Substitutions in a nanobody against a nucleotidyltransferase domain

The target is a bacterial polymerase beta nucleotidyltransferase domain-containing protein: MDKILEEDLKNLKELLEKYKKEKKVLLAYLFGSCAERKTHKRSDIDIAIYLTGSEKEKLQILENLLMCSKKKLDILRLDDEDESPFIIQKALKGIPLIEPDEEILYKLWDRVLHETEHIRLKRNIYLDLNE

The starting binder is a nanobody, numbered sequentially rather than by an antibody scheme: EVQLVESGGGLVKPGGSLRLSCAASGFTISSHAMAWFRQAPGKEREFVSAINRDGYIRYADSVKGRFTISRDNAKNSLYLQMNSLRAEDTAVYYCAAFVYRRGRFRLQYWGQGTLVTVSS

Folding the sequences together gives this model.
Amino acid sequence: MDKILEEDLKNLKELLEKYKKEKKVLLAYLFGSCAERKTHKRSDIDIAIYLTGSEKEKLQILENLLMCSKKKLDILRLDDEDESPFIIQKALKGIPLIEPDEEILYKLWDRVLHETEHIRLKRNIYLDLNE
Amino acid sequence: EVQLVESGGGLVKPGGSLRLSCAASGFTISSHAMAWFRQAPGKEREFVSAINRDGYIRYADSVKGRFTISRDNAKNSLYLQMNSLRAEDTAVYYCAAFVYRRGRFRLQYWGQGTLVTVSS
Repeated sequence: MDKILEEDLKNLKELLEKYKKEKKVLLAYLFGSCAERKTHKRSDIDIAIYLTGSEKEKLQILENLLMCSKKKLDILRLDDEDESPFIIQKALKGIPLIEPDEEILYKLWDRVLHETEHIRLKRNIYLDLNE
Repeated sequence: EVQLVESGGGLVKPGGSLRLSCAASGFTISSHAMAWFRQAPGKEREFVSAINRDGYIRYADSVKGRFTISRDNAKNSLYLQMNSLRAEDTAVYYCAAFVYRRGRFRLQYWGQGTLVTVSS
């Protein structure tokens, strides 16, 4: 992990801890290539964040986080009801940047597992038929 | 169609100044956070400066005190005033816009870049 990336992650964690204390950010995960240690020189930082409050407040938090990082930062909103459950699942398997709110984490995992259930069932039936 | 077009790059001697412009079309820059990035040959693209919708400004440590970001909402344009230029400032400079779409907040739109060369 390079020095700039380490510095960016430290700064992001500090700002995210502030928002956690204010109860405005309930989950924050590092995911993607940085979390999988498959980084290359052009790797973005991918973080996933569960936000609370008005949309205006959420946008201000997102902008402040983007301004915190020297590397390119891509932020996935975990509070987005329309986001793909497979992408949310990938993010939740990442590295927590703050201590997660357990109630929200449970709710989000329950939603993810429910929304992927029919795809997993079809895949399992197909594999059983070919055995 | 969203476009960002950078201009104002060129050859300049160390200690000189340049002003980069980024003309935006297809969206209103005052509604978005905007940034400058640069990429030197053989190096990663790196952050230079950004300005958010509320007017808060950030600079990379390497350019603080020498570069000034600004925008002109009437001209729908972003600027980078670069003073006290050094050889290490040689790079292609890119204008970019932060966009929120489909649960993602990212630098979605990029210009083609303008070359700045600082050389004796």

All structures and binding outcomes here are computed predictions, not measurements.

Problem. The first trial is R58K+Y100L. Binder Arg58, in CDR2, rests on target Met67; Tyr100, in CDR3, touches target Leu59 and hydrogen-bonds to Arg77. Is predicted binding diminished?

Solution. No, it is enhanced, and this variant becomes the incumbent, the best design so far. Lys58 keeps target Met67, while Leu100 keeps only Leu59. The hydrogen bond seems dispensable, but the contacts do not explain the gain.

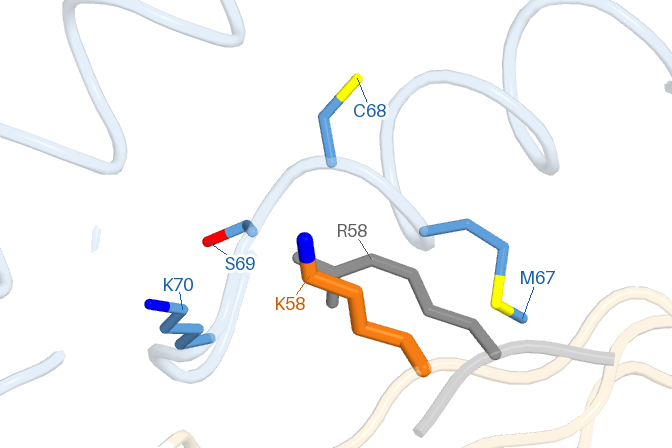
R58K beside target Met67, with the old side chain gray, the new one orange and target residues blue. Dashes in these pictures mark polar contacts in a single prediction; the text counts only contacts that most of the models share.

Problem. Binder Asn52, in CDR2, grazes target Gln60, Glu63 and Met67; Leu107, in CDR3, grazes target Lys72. True or false: N52R+L107W changes predicted binding very little.

Solution. False; it deteriorates sharply, and the incumbent stays. No reliable complex emerges, perhaps because this arrangement cannot accommodate the larger side chains.

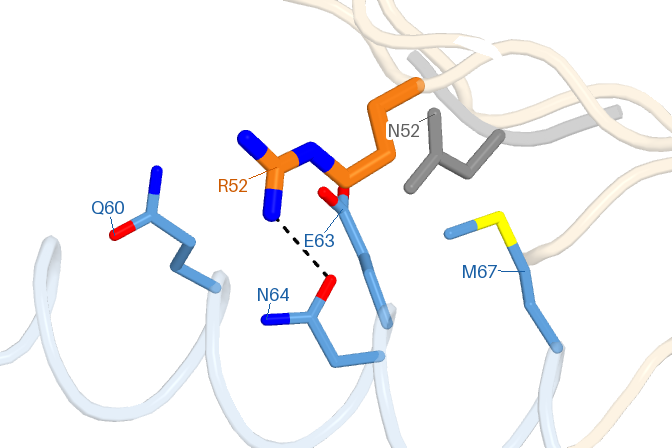
N52R near target Gln60, Glu63, Asn64 and Met67.

Problem. Binder Lys58 contacts target Met67, Asp54 and Leu107 skim target Gln60 and Lys72 respectively, and Arg101 has no consistent partner. With D54E+K58R+R101L+L107Y, would the modelled binder hold on more firmly?

Solution. No, far less firmly. Its placement becomes uncertain, so no single substitution can be blamed.

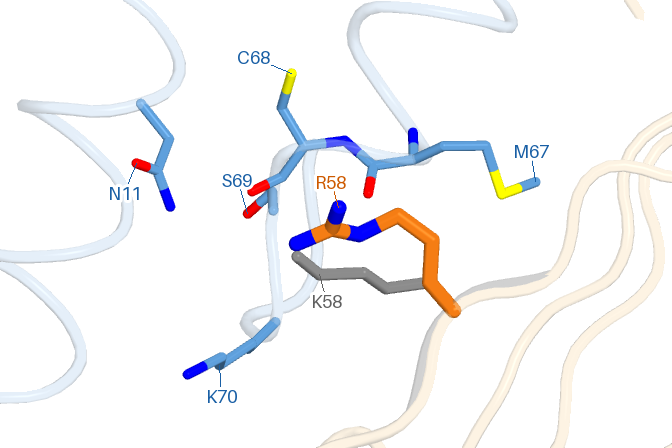
K58R, overlaid on the incumbent's pose, near target Met67 through Lys70.

Problem. Binder Phe105, in CDR3, covers target Leu59, Leu62, Glu63, Leu66 and Ile75. Leu100 touches target Leu59, while Asp54 and Tyr56 brush target Gln60 and Met67 respectively. True or false: with D54A+Y56D+L100D+F105V, predicted binding falls short of the incumbent's.

Solution. True, by a wide margin, and without a dependable pose. Removing so much hydrophobic surface opposite a leucine-rich helix may contribute.

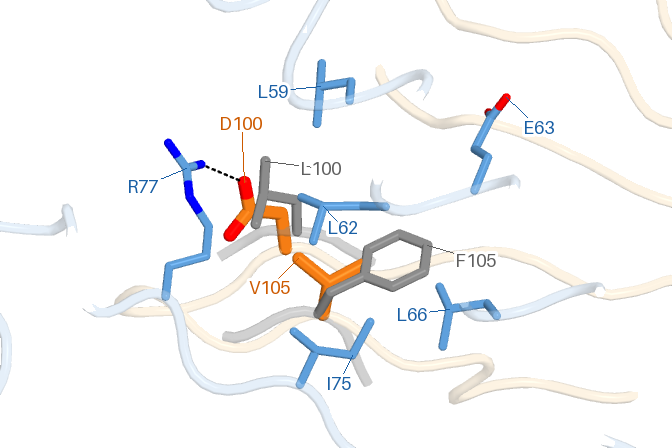
L100D+F105V near target Leu59, Leu62, Ile75 and Arg77.

Problem. Binder Arg53, in CDR2, touches target Leu59 and salt-bridges Glu63. In CDR3, Phe98 meets target Leu66, and Leu100 and Phe105 lie against the same helix. Is R53V+F98M+L100D+F105V a predicted upgrade?

Solution. Yes, and all four substitutions carry forward. The pose shifts: Met98 spans target Leu62, Glu63 and Leu66, and Asp100 salt-bridges target Arg77 despite nearby Glu55. Val105 touches target Leu62 and Arg77 and preserves a backbone hydrogen bond to Ile75. Val53 has no steady partner and binder Lys58 leaves Met67, but binder Arg104 gains salt bridges to target Asp46 and Asp74. L100D+F105V also appears in the previous trial, so the accompanying substitutions evidently matter.

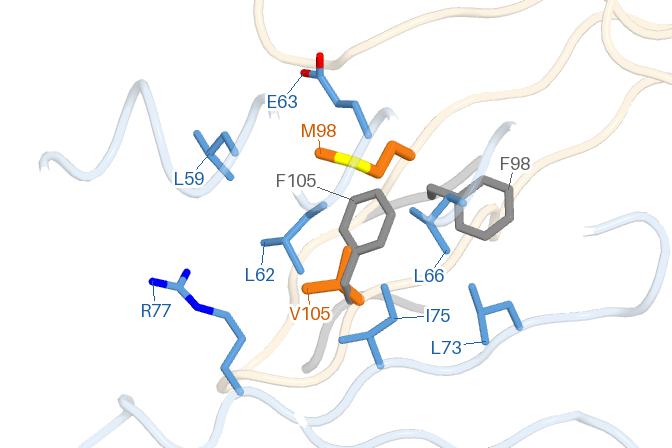
F98M+F105V near target Leu62, Leu66, Ile75 and Arg77.

Problem. Binder Asp54 and Asp100 salt-bridge target Lys56 and Arg77 respectively, while Met98 and Val105 share target Leu62. Is predicted binding diminished by D54E+M98S+D100L+V105F?

Solution. Yes, diminished. Glu54 keeps its salt bridge and Phe105 regains broad packing, but Ser98 loses the helix and Leu100 cannot pair with target Arg77. Those losses probably outweigh the restored ring.

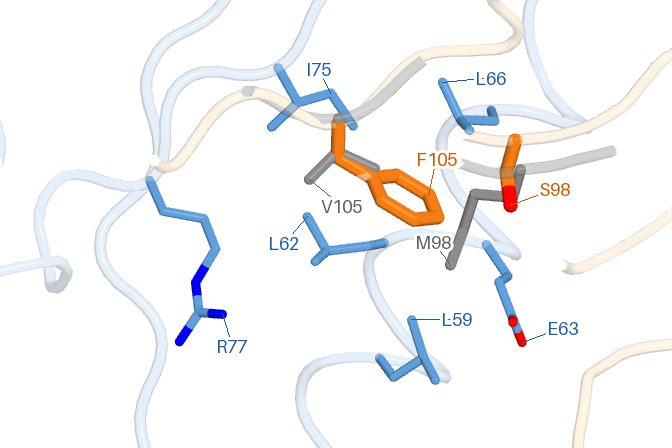
M98S+V105F near target Leu62, Glu63, Leu66 and Ile75.

Problem. Binder Asn52 now hydrogen-bonds to target Gln60 and touches Glu63, and Leu107 rests on target Leu66. True or false: on this incumbent, N52R+L107W changes predicted binding very little.

Solution. False; it improves greatly, and both substitutions are kept. Arg52 lies along target Gln60, Glu63 and Met67, salt-bridging Glu63 and hydrogen-bonding to Asn64. Trp107 sits on target Leu66, and binder Val53 now reaches Leu59. The same pair fares badly in the second trial, so the intervening shift probably positions these large side chains to use the helix.

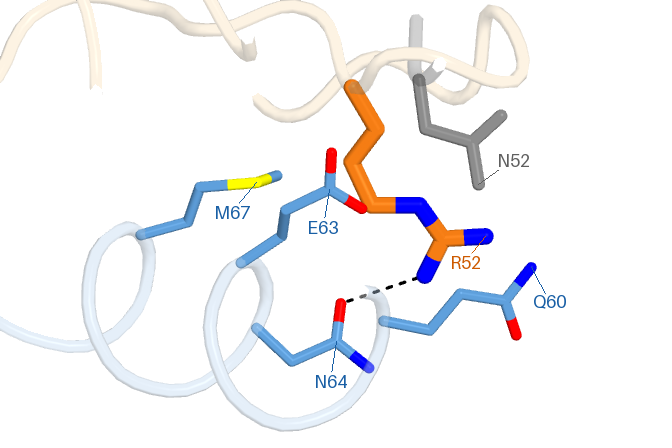
N52R beside target Gln60, Glu63, Asn64 and Met67.

Problem. Binder Met98 lies across target Leu62, Glu63 and Leu66; Gly103, in CDR3, hydrogen-bonds through its backbone to target Arg77 and Asp80. Would M98K+G103Y be expected to hold the target more firmly?

Solution. No, much less firmly, with no trustworthy pose. Lysine may put a charge among leucines, and tyrosine may disturb a backbone shape that glycine allows.

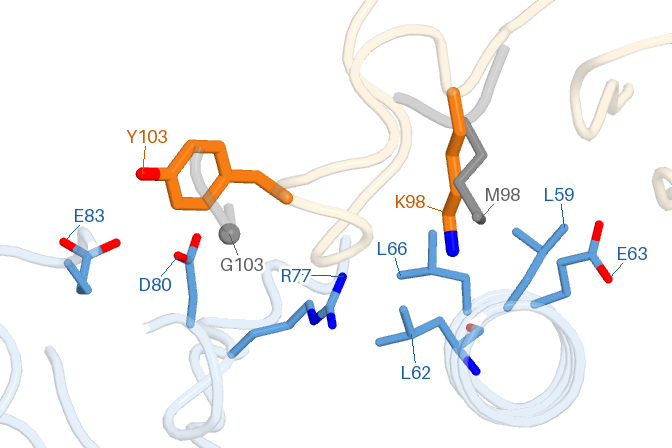
M98K+G103Y, overlaid on the incumbent's pose, near target Leu62, Leu66, Arg77 and Asp80.

Problem. Binder Val53 touches target Leu59, Asp54 hydrogen-bonds to target Gln60, and Lys58 to the backbone of target Met67. Thr28, in CDR1, makes no lasting contact. True or false: T28P+V53R+D54A+K58E is predicted to bind less well than the incumbent.

Solution. True, far less well. Pro28 and Ala54 lack partners, Arg53 only skims the helix, and Glu58 touches target Met67 without the hydrogen bond. A loosened CDR2 is the likely cause.

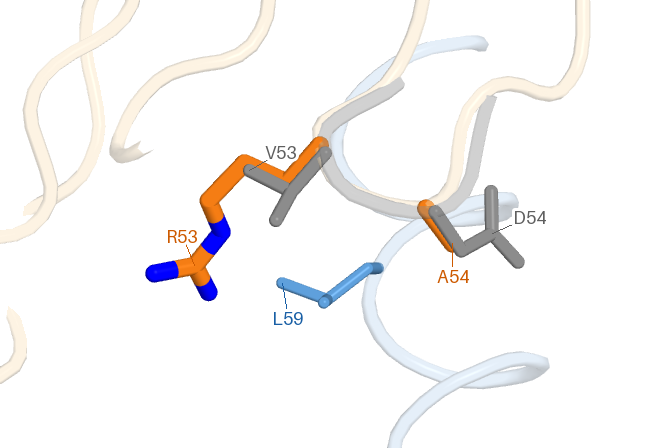
V53R+D54A near target Leu59, with the incumbent overlaid on the variant's pose.

Problem. In CDR3, binder Arg106 salt-bridges target Asp74, while Met98 spans target Leu62, Glu63 and Leu66. Is M98T+R106L a predicted upgrade?

Solution. No, it is a large downgrade, and the binder finds no convincing position. Leucine cannot form the salt bridge, and threonine is probably too short to replace methionine.

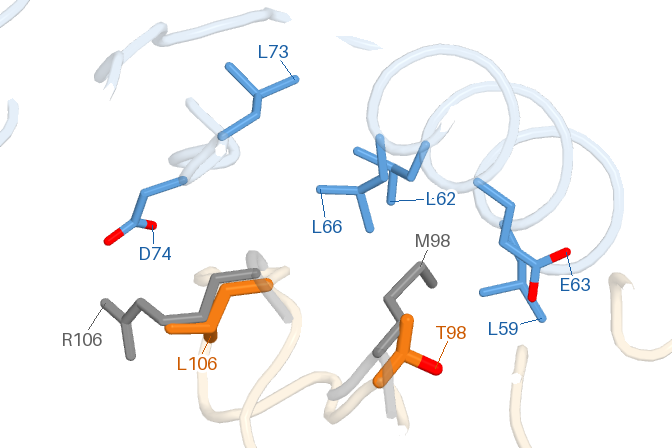
M98T+R106L near target Leu62, Leu66 and Asp74.

Problem. Binder Ala50 and Tyr56, in CDR2, both touch target Met67. Is modelled binding diminished by A50I+Y56L?

Solution. Yes, greatly. Ile50 contacts target Glu63 and Met67, but Leu56 disengages, binder Arg52 leaves Met67, and framework Glu44 loses its salt bridge to target Lys71. The bulkier isoleucine may crowd its neighbours, and leucine may lack tyrosine's reach.

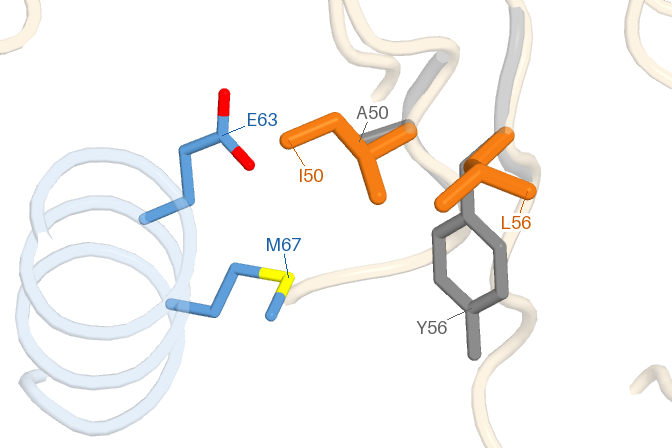
A50I+Y56L near target Glu63 and Met67, with the incumbent overlaid on the variant's pose.

Problem. Binder Val53 rests on target Leu59 and hydrogen-bonds through its backbone to Glu63, which binder Met98 also touches. True or false: V53N+M98V leaves predicted binding almost unchanged.

Solution. False; it deteriorates severely. Asn53 has no stable contact, and Val98 keeps only target Leu66. Thinner hydrophobic coverage of the helix plausibly explains this.

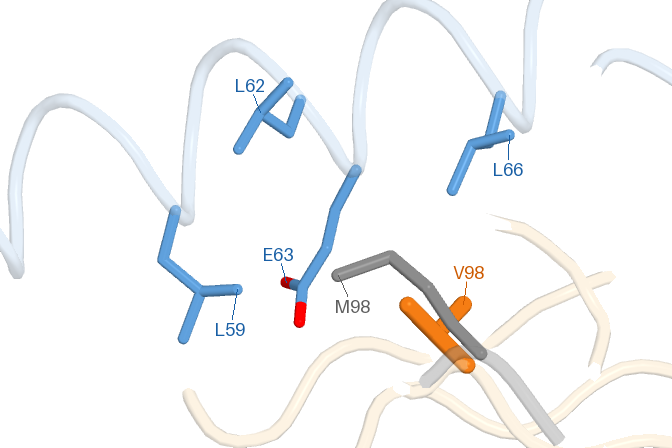
M98V near target Leu59, Leu62, Glu63 and Leu66.

Problem. Binder Val53 and Tyr56 meet target Leu59 and Met67 respectively. With V53R+Y56S, would the predicted hold be firmer?

Solution. No, far weaker. Arg53 keeps target Leu59 and salt-bridges Glu63, yet Ser56 loses Met67, and binder Asp54 and Lys58 lose their hydrogen bonds. Added charge pairing apparently cannot compensate.

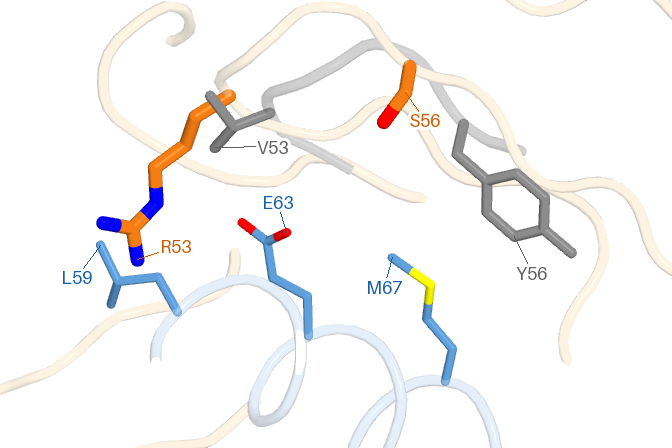
V53R+Y56S near target Leu59, Glu63 and Met67.

Problem. Binder Arg52 bonds to target Glu63 and Asn64, Tyr56 touches target Met67, and Met98 and Trp107 share target Leu66. True or false: R52S+Y56F+M98F+W107L no longer matches the incumbent in predicted binding.

Solution. True; it falls far behind, with no reliable complex to inspect. Serine cannot reproduce arginine's reach or charge, though any of the four substitutions may contribute.

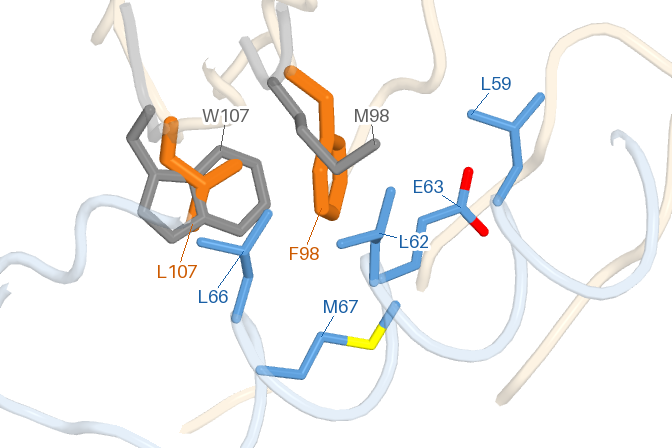
M98F+W107L near target Leu62, Glu63, Leu66 and Met67.

Problem. Binder Asp100 and Arg106 salt-bridge target Arg77 and Asp74 respectively. Tyr56 touches target Met67, and Arg104 brushes target Ile75 and Leu76. Is Y56F+D100E+R104T+R106Q a predicted upgrade?

Solution. No, a steep downgrade. Phe56 keeps its contact and Thr104 remains peripheral. Glu100 still pairs with target Arg77 but approaches the like-charged Asp80, while Gln106 touches target Asp74 without a salt bridge. Poorer charge matching is a likely reason.

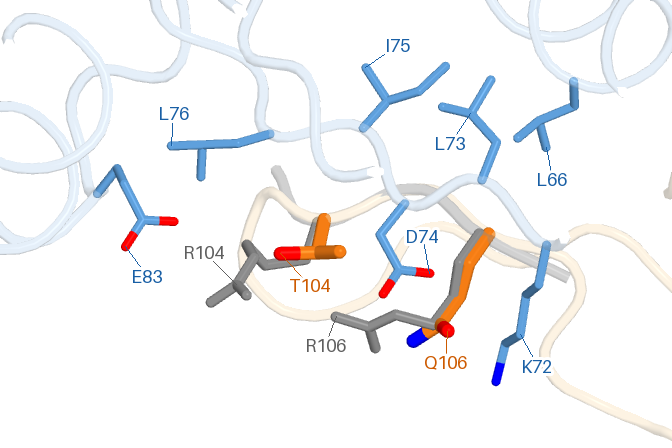
R104T+R106Q near target Asp74, Ile75 and Leu76.

The best design, predicted to bind far better than the start, carries N52R+R53V+R58K+F98M+Y100D+F105V+L107W: EVQLVESGGGLVKPGGSLRLSCAASGFTISSHAMAWFRQAPGKEREFVSAIRVDGYIKYADSVKGRFTISRDNAKNSLYLQMNSLRAEDTAVYYCAAMVDRRGRVRWQYWGQGTLVTVSS

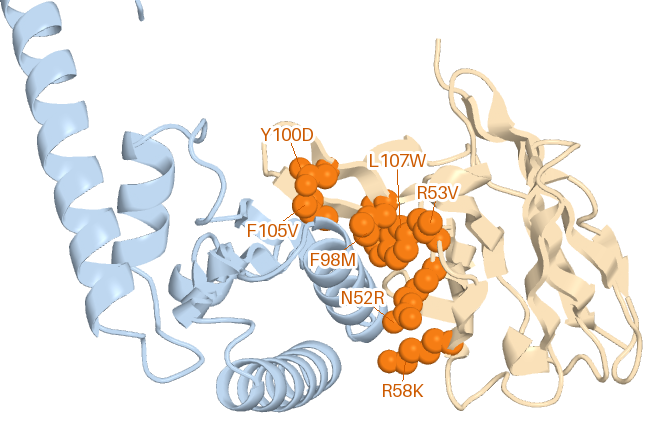
The final complex, target pale blue and binder pale orange, with side chains that differ from the start as orange spheres.

The predictions favor a binder that grips both the target helix from Leu59 to Met67 and the strand from Asp74 to Arg77. On the helix, they favor hydrophobic side chains: binder Val53 on Leu59, flexible Met98 across Leu62 and Leu66, Val105 on Leu62, Trp107 on Leu66, and small Ala50 with aromatic Tyr56 around Met67. Polar contacts come from binder Arg52 to Glu63 and Asn64, Asp54 to Gln60, and Lys58 to the Met67 backbone.

On the strand, they favor backbone hydrogen bonds from binder Gly103 and Val105, flanked by complementary charges: Asp100 for target Arg77, and Arg106 for target Asp74.

They disfavor variants that shorten or charge binder Met98, enlarge Ala50 or Gly103, remove the ring of Tyr56, or neutralize Arg52 or Arg106. Because every trial combines substitutions, these individual preferences are inferences, and they can reverse when the surrounding design changes.